# Changing a minibinder against a pyridine nucleotide-disulfide oxidoreductase

The target is a pyridine nucleotide-disulfide oxidoreductase from Paracoccaceae, possibly a single domain of it. Its site consists mostly of strands and loops, with a few helical residues.

Target sequence: MRANFKFFRKLHQDNNVKIVEGYGVDRFTHQNGKINGVFIEDGSFYAVDIVIAGIGISPCTKLAEDAGLEIANGIKTNKKGQTSDPCIWAAGDCSAFPFGDEYIRLESVQNAIDQSQVIAKNILGANLEYKPIPWFWSDQYDVKLQIAGLNNGYNQIVSRINKETVSVSYWYYKDNTFLAVDAINDSRAYMVGKRFLETGKSPNKLKLPNPEIDLKDLLTQ

Starting binder, 85 residues: GVPVTFLPERGTGDFFILIRADDPADPIETATVTARRRGRTVTIRVRYRLPSGERRTAVIRIRRRPEDDPDPDRPPWRLVSVEDS

Co-folded model of the target and the binder:
Amino acid sequence: MRANFKFFRKLHQDNNVKIVEGYGVDRFTHQNGKINGVFIEDGSFYAVDIVIAGIGISPCTKLAEDAGLEIANGIKTNKKGQTSDPCIWAAGDCSAFPFGDEYIRLESVQNAIDQSQVIAKNILGANLEYKPIPWFWSDQYDVKLQIAGLNNGYNQIVSRINKETVSVSYWYYKDNTFLAVDAINDSRAYMVGKRFLETGKSPNKLKLPNPEIDLKDLLTQ
Amino acid sequence: GVPVTFLPERGTGDFFILIRADDPADPIETATVTARRRGRTVTIRVRYRLPSGERRTAVIRIRRRPEDDPDPDRPPWRLVSVEDS
């Protein structure tokens, strides 16, 4: 679970909203033909007056499946954007490409553009590997969340809190290697964290929690 | 505002929104629910009547997994806001 989830869970609770992730609905209960409760897979129970259900969607891969291409929660490609058929290339939100030891999908216009540009060059004979820095932005109420990087494999989270600006950032590490940042109302932390990911450098964990140390100064160390 | 519980499921993209009145002895008896999707955002309006006769509207906004979300294990739907008037 990312550290920002605790922050946003509190934010929603302050607005009389509870968020329950990780478990589905087990069953409904009824009284006199009217729904009155919900059991969750973890055994907890919620009394209800109204239930609104939405059906999820899967990536659109039907054409690729009909063509016999490999699928891994999306059209599987190698690092260069080729599918299991060397004459077929895939980019955009339906593609699943290698990132570290996993296959991931990125669902952004910028990813589709960047990935397609790499693929176009590769079709013309370049041998470029697609290595994006994943990022996203989210607004919840009046709070802006900006995330850069994937936190897979982290073993430490370093918090940077500035009470004067009411900003928080969570920096994920594996040992001394910086992996990702969750920036809450802190666009500077997001931009600096993104720069560290671009360069492959890691900010000093011991200095990072001190809000009096300018993040730009960490870039020059 | 009316108590709301948001249950986004991992993997399937399903979600459930559970609503009940603050006072369990005084349940919501009637409601009209409408929803509109614009891109990755769904706005759900719940117009309901408390047994007291008071009419209220809960506006629930959810958004499908933000673009370039770097955590693939997160549920596809995220709660943006709940406003109740």
């Amino acid at each position: 679970m990312r550290a920002n989830f605790k922050f946003f869970r509190k934010l929603h609770q302050d607005n009389n909203v509870k968020i329950v992730e990780g478990y589905g609905v087990d069953r409904f209960t009824h009284q006199n033909g009217k729904i009155n409760g919900v059991f969750i897979e973890d055994g907890s129970f919620y009394a209800v007056d109204i239930v609104i259900a939405g059906i999820g969607i899967s990536p659109c891969t039907k054409l690729a499946e009909d063509a016999g291409l490999e699928i891994a929660n999306g059209i599987k490609t190698n690092k260069k954007g080729q599918t299991s058929d060397p004459c077929i290339w895939a980019a955009g939100d339906c593609s699943a490409f290698p990132f570290g030891d996993e296959y991931i999908r990125l669902e952004s216009v910028q990813n589709a553009i960047d990935q397609s540009q790499v693929i176009a060059k590769n079709i013309l004979g370049a041998n470029l590997e697609y290595k994006p820095i994943p990022w996203f932005w989210s607004d919840q109420y009046d709070v802006k969340l900006q995330i850069a990087g994937l936190n897979n494999g982290y073993n430490q989270i370093v918090s940077r809190i500035n009470k004067e600006t009411v900003s928080v950032s969570y920096w994920y590490y594996k040992d001394n290697t910086f992996l990702a940042v969750d920036a809450i109302n802190d666009s500077r932390a997001y931009m600096v964290g993104k720069r560290f990911l671009e360069t492959g450098k890691s900010p000093n964990k011991l200095k990072l929690p001190n809000p009096e140390i300018d993040l730009k100064d960490l870039l020059t160390q | 505002g009316v108590p709301v519980t948001f249950l986004p499921e991992r993997g399937t993209g399903d979600f459930f929104i559970l609503i009940r009145a603050d006072d369990p002895a005084d349940p919501i008896e009637t409601a009209t629910v409408t929803a509109r999707r614009r891109g990755r955002t769904v706005t759900i309006r719940v117009r309901y009547r408390l047994p007291s006769g008071e009419r209220r509207t809960a506006v629930i906004r959810i958004r499908r997994r933000p673009e370039d979300d770097p955590d693939p294990d997160r549920p596809p739907w995220r709660l943006v806001s709940v406003e109740d008037s």

All structures and binding effects here are computed, not measured. Target residues are marked as such; all others belong to the binder.

## Mutant 1

Problem: Loop residue I28 touches target D49 and I50, loop residue D71 grazes target R2, and R78 in strand 6 lies against target F136. How do I28L, D71E and R78L fare?

Solution: The mutant comes out ahead in the prediction and becomes the best design so far. L28 loses target I50, E71 meets target R2 and I147, and L78 touches target F136 and Q140. Glutamate's reach and leucine's nonpolar surface may help, though neither is tested alone.

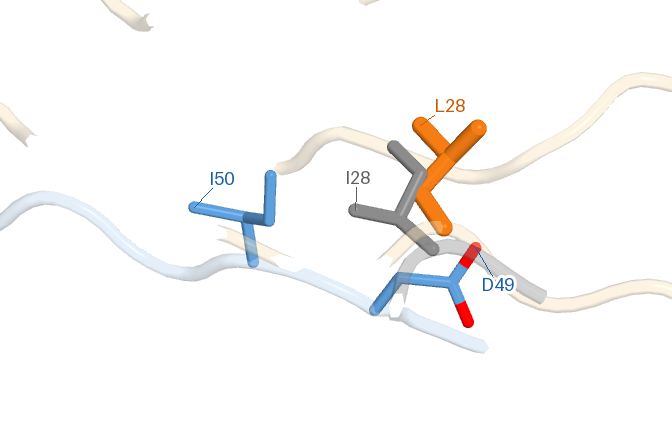
I28L, with the old side chain gray, the new one orange, and target D49 and I50 blue. The close-ups each come from a single predicted structure, whose polar contacts are dashed; the text goes by what most predictions agree on, which may be fewer bonds.

## Mutant 2

Problem: F6 in strand 1 pairs its backbone with target K18 and V20 and touches target I19. Loop residue A21 makes a backbone hydrogen bond to target D49. What follows from F6L and A21P?

Solution: By the model, binding is far less likely, and no reliable pose emerges. Proline lacks an amide hydrogen and may break the bond to target D49; losing the ring could also matter.

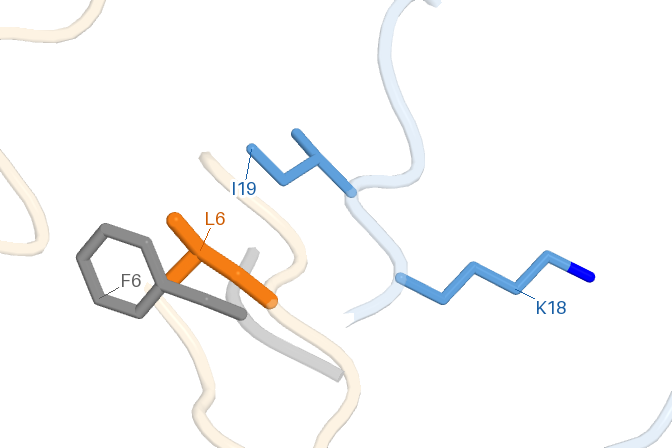
F6L beside target K18 and I19.

## Mutant 3

Problem: In the loops, L28 contacts target D49, while R65 and D69 touch target F136. What do L28I, R65K and D69E do?

Solution: The prediction is about level, so the changes are not kept. I28 regains target I50, K65 retains target F136, and E69 only grazes target I147. These conservative changes may be tolerated or may offset one another.

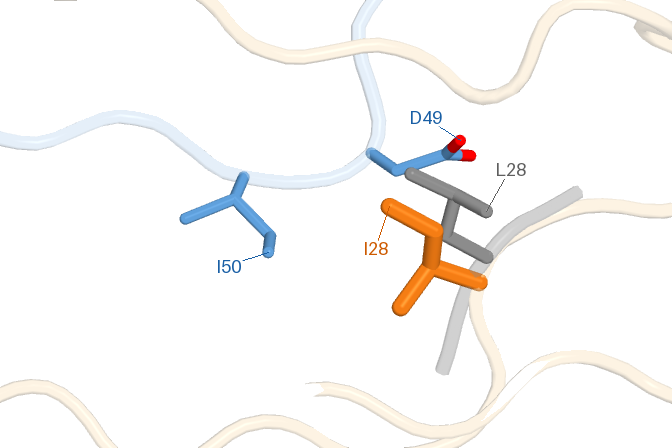
L28I near target D49 and I50.

## Mutant 4

Problem: I44 in strand 4 rests on target I52, and loop residue D69 on target F136. Where do I44F and D69A leave the design?

Solution: They put it ahead in the prediction, and both carry forward. Each residue keeps its partner, while F16 gains target F28. A larger nonpolar side chain may fill space better, or removing a charge beside the target's ring may help.

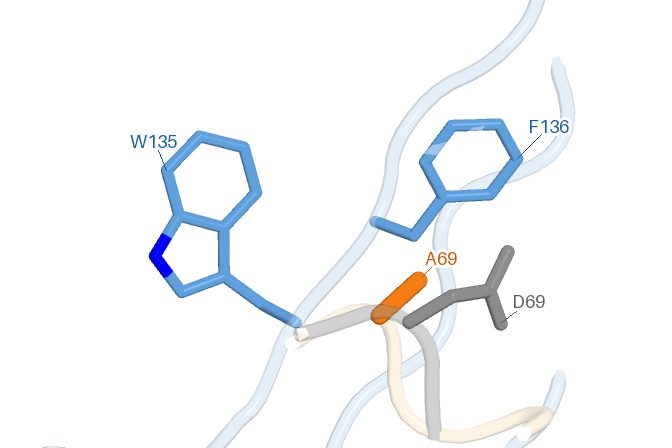
D69A near target W135 and F136, with the old binder overlaid on the new pose.

## Mutant 5

Problem: F15 in strand 2 covers target A53 and G54. Loop residue R74 touches target F5 and forms a salt bridge with target E21. What happens with F15A and R74H?

Solution: The mutant falls far behind in the prediction. Both new residues make only glancing contacts. Alanine probably leaves a gap over the small target residues, and the shorter, mostly neutral histidine loses the salt bridge.

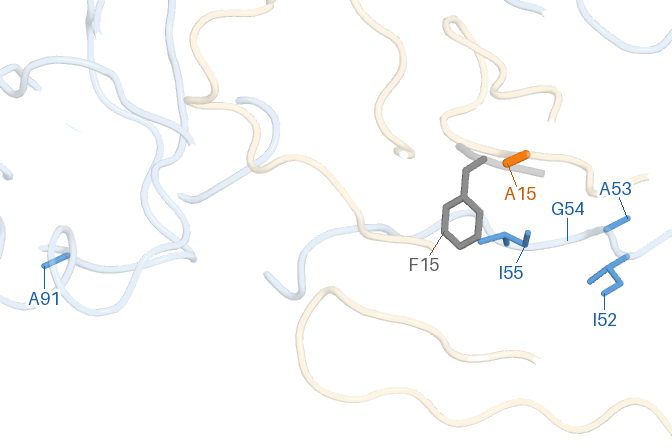
F15A with target I52, A53, G54, I55 and A91.

## Mutant 6

Problem: Loop residue R10 has no lasting contact, R63 in strand 5 grazes target S138 and D139, and L78 touches target F136 and Q140. How do R10A, R63Y and L78F compare?

Solution: The model makes this mutant far less likely to bind. A10 stays free, Y63 engages target F136, W137 and S138, and F78 loses target Q140. Two added rings may crowd this patch, consistent with E71 losing target I147.

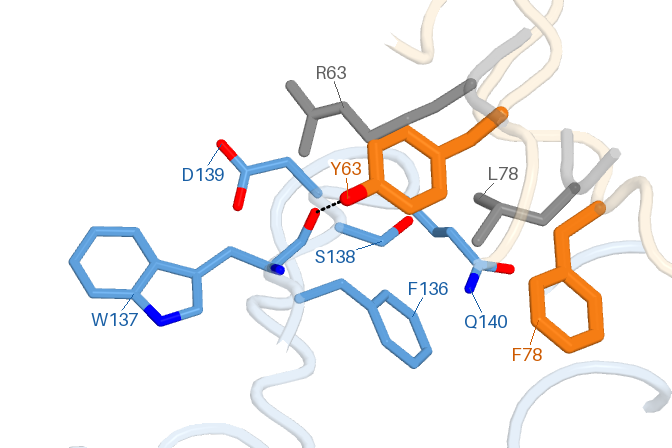
L78F and R63Y along target F136 through Q140.

## Mutant 7

Problem: Loop residue R40 has no steady partner, while R74 pairs with target E21. What is the effect of R40D and R74E?

Solution: The pair comes out behind in the prediction. D40 remains unengaged, and E74 keeps target F5 but loses the salt bridge. An acid probably suits the neighborhood of negatively charged target E21 poorly.

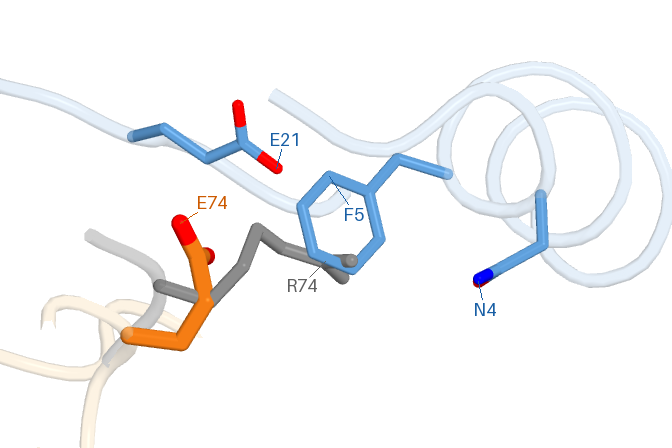
R74E near target N4, F5 and E21.

## Mutant 8

Problem: R37 in strand 3 lacks a steady contact, E71 touches target R2 and I147, and V80 in strand 6 pairs its backbone with target Y141. What about R37Y, E71S and V80I?

Solution: Predicted binding is far less likely. Y37 finds no partner, S71 merely brushes target R2, and I80 adds target Q140. Serine may be too short here, although its effect is not isolated.

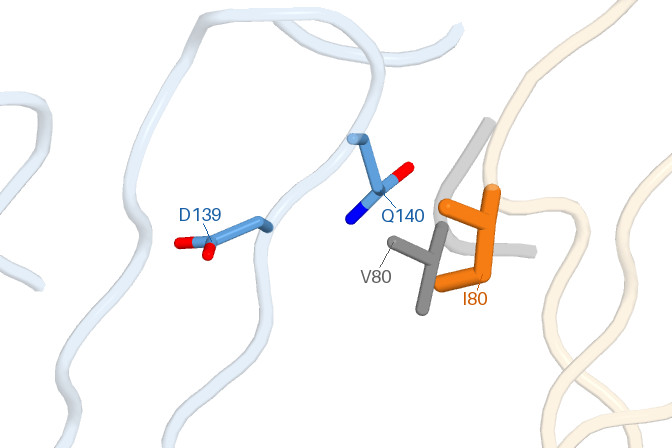
V80I beside target D139 and Q140.

## Mutant 9

Problem: V2 in strand 1 grazes target N16, R63 grazes target S138 and D139, and R65 leans on target F136. How does the design respond to V2S, R63Y and R65I?

Solution: It drops far behind in the prediction, with no dependable pose to explain why. R63Y also appears in mutant 6, which casts suspicion on tyrosine without proving it responsible.

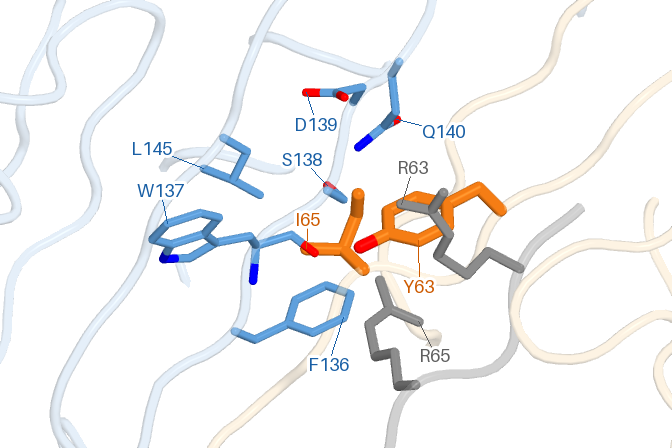
R63Y and R65I overlaid on the earlier pose, near target F136 through Q140.

## Mutant 10

Problem: P3 in strand 1 rests against target N16, and V80 shares a backbone hydrogen bond with target Y141. What do P3N and V80L bring?

Solution: This mutant is more likely to bind, by the model, and becomes the best design so far. N3 only skims target N16, and L80 keeps the backbone bond. Elsewhere, V2 replaces G1 and V4 in bonding to target N16, and I19 gains target I52. These shifts offer no clear explanation.

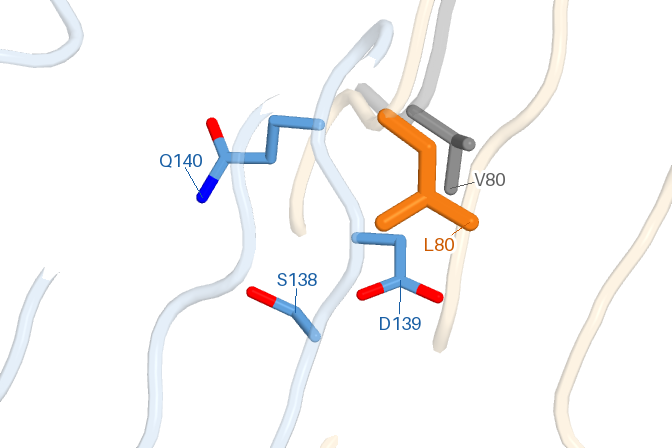
V80L with target S138, D139 and Q140.

## Mutant 11

Problem: Loop residue D68 grazes target P134, while nearby P70 nestles against target P134, W135, F136 and I147. What results from D68A and P70N?

Solution: The mutant lands behind in the prediction. A68 has no steady contact, and N70 moves to target I104 and the backbone of target R105. Proline's rigid, nonpolar ring probably helps hold the loop on its hydrophobic patch.

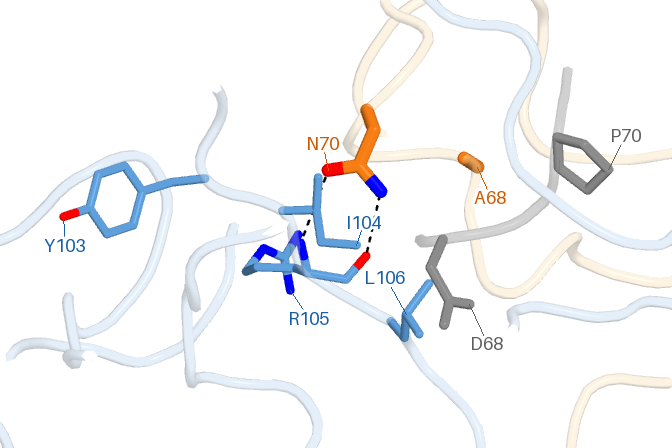
P70N and D68A near target Y103 through L106, with the old binder overlaid on the new pose.

## Mutant 12

Problem: R37 has no regular partner, and R74 contacts target F5 and E21. How do R37M and R74P perform?

Solution: They leave the design far less likely to bind, by the model. Neither new residue holds a contact, and P75 loses target E21. The missing salt bridge is a plausible cause, as in mutants 5 and 7.

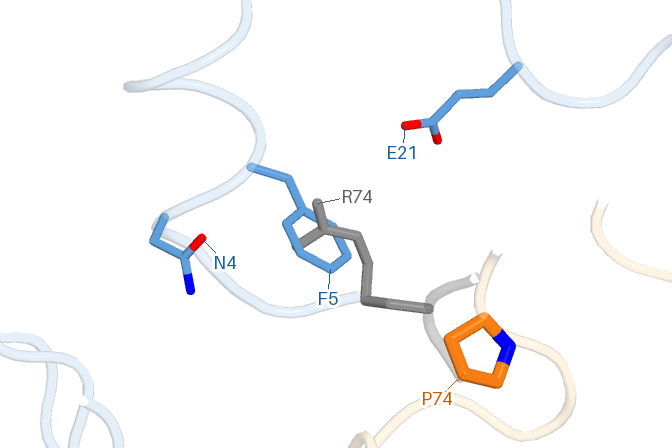
R74P with target N4, F5 and E21.

## Mutant 13

Problem: F6 pairs with the backbone of target K18 and V20, and R20 in strand 2 lies on target A47 and V48. Where do F6L and R20I place the design?

Solution: The prediction puts it far behind. Both positions keep those contacts, but V4 loses target V17 and I19 loses target I52. The strands may sit less snugly, though the contacts leave the cause uncertain.

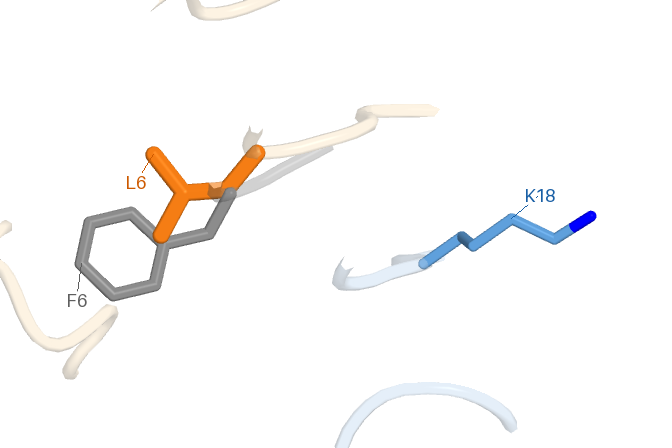
F6L next to target K18.

## Mutant 14

Problem: F6 runs alongside target K18 and V20, while F44 sits against target I52 and A91. What comes of F6Q and F44P?

Solution: Binding becomes far less likely in the model, which cannot place the binder with confidence. Proline may disrupt strand 4, and polar glutamine may be a poor substitute for an aromatic ring.

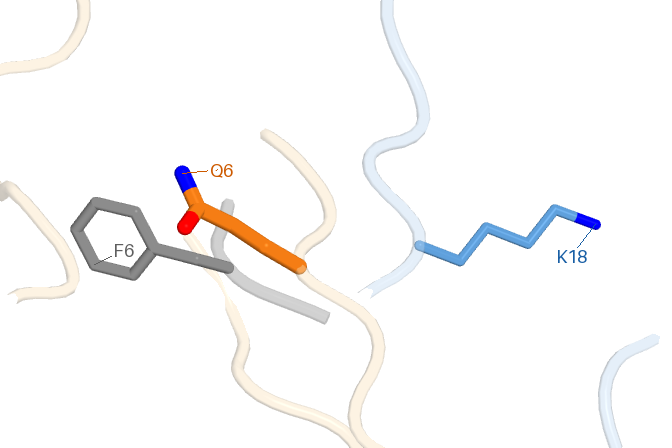
F6Q next to target K18.

## Mutant 15

Problem: T5 in strand 1 touches target K18 and Y46, and L78 touches target F136 and Q140. What happens with T5V and L78R?

Solution: This mutant comes out far behind in the prediction. Both residues keep their partners, though L79 loses target I19, so the contacts explain little. Together with mutants 1 and 6, the result suggests a preference for leucine at 78.

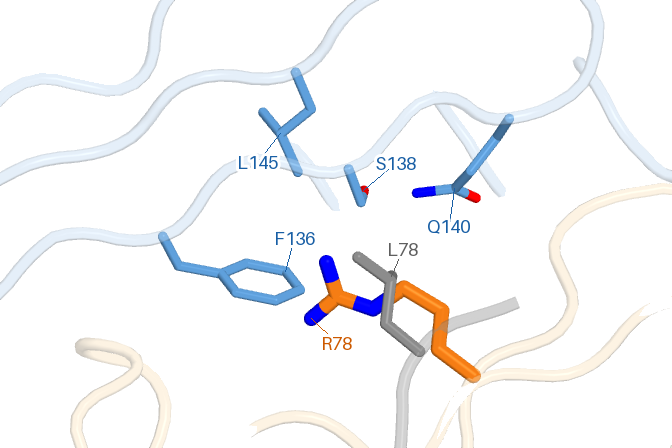
L78R among target F136, S138, Q140 and L145.

## Mutant 16

Problem: In the loops, T12 grazes target G56, L28 contacts target D49, and P70 covers target P134 through F136 and I147. How do T12N, L28I and P70N fare?

Solution: By the model, the mutant is far less likely to bind. N12 skims target G56 and I57, I28 adds target I50, and N70 only brushes target L150 and N152. Losing proline's hydrophobic contacts again seems the likeliest reason.

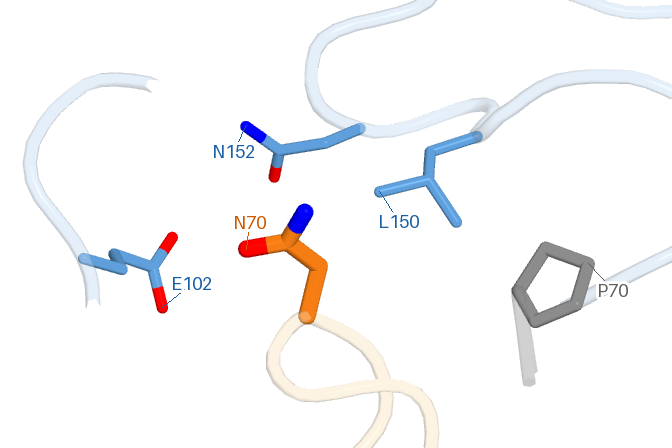
P70N near target E102, L150 and N152, with the old binder overlaid on the new pose.

## Mutant 17

Problem: V4 in strand 1 touches target V17 and pairs with target K18, while L78 meets target F136 and Q140. What follows from V4G and L78I?

Solution: The design slips far behind in the prediction and has no trustworthy pose. Glycine removes a side chain and may loosen the strand, while isoleucine's branching may fit poorly at 78.

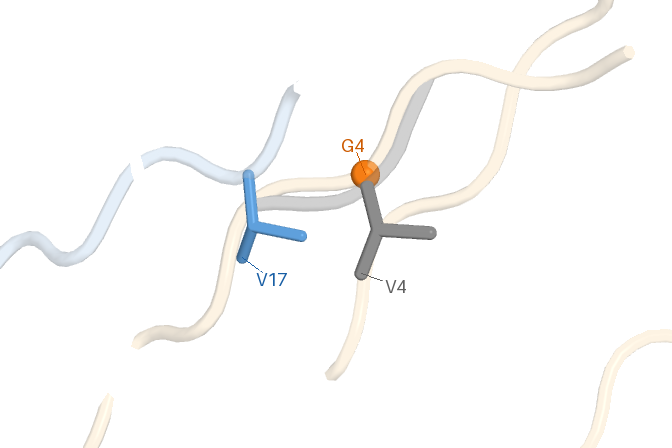
V4G overlaid on the earlier pose, beside target V17.

## What the target wants

The best design overall is mutant 10, far ahead of the start in the prediction and with a confidently modelled interface. It carries P3N, I28L, I44F, D69A, D71E, R78L and V80L.

Final sequence: GVNVTFLPERGTGDFFILIRADDPADPLETATVTARRRGRTVTFRVRYRLPSGERRTAVIRIRRRPEDAPEPDRPPWLLLSVEDS

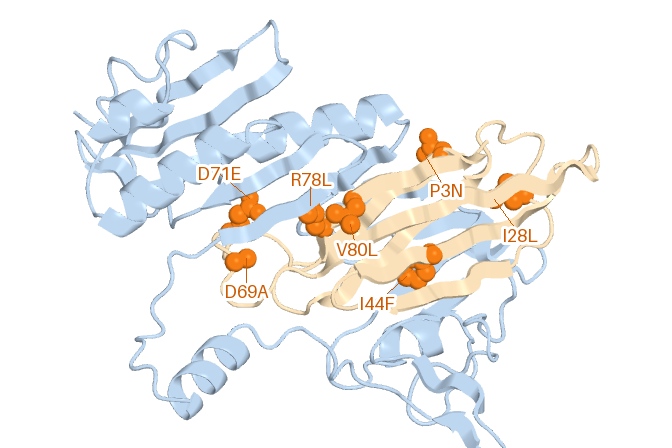
The final complex, with the target pale blue, the binder pale orange and the changed side chains as orange spheres.

The predictions favor a binder that pairs backbones with the target: strand 1 with target K18 and V20, strand 2 along target D49 through G54, and L80 with target Y141. Nonpolar side chains accompany this pairing, with valine at 4 and phenylalanine at 6, 15 and 44.

Around target F136, the favored set is a small A69, a rigid P70 and leucine at 78. Long charged side chains suit two loop positions, with E71 reaching target R2 and I147, and R74 bridging to target E21.

The predictions disfavor shrinking the nonpolar strand residues, replacing P70 or R74, placing proline at 21 or 44, and placing tyrosine at 63. Because every mutant combines changes, each single-position preference remains an inference.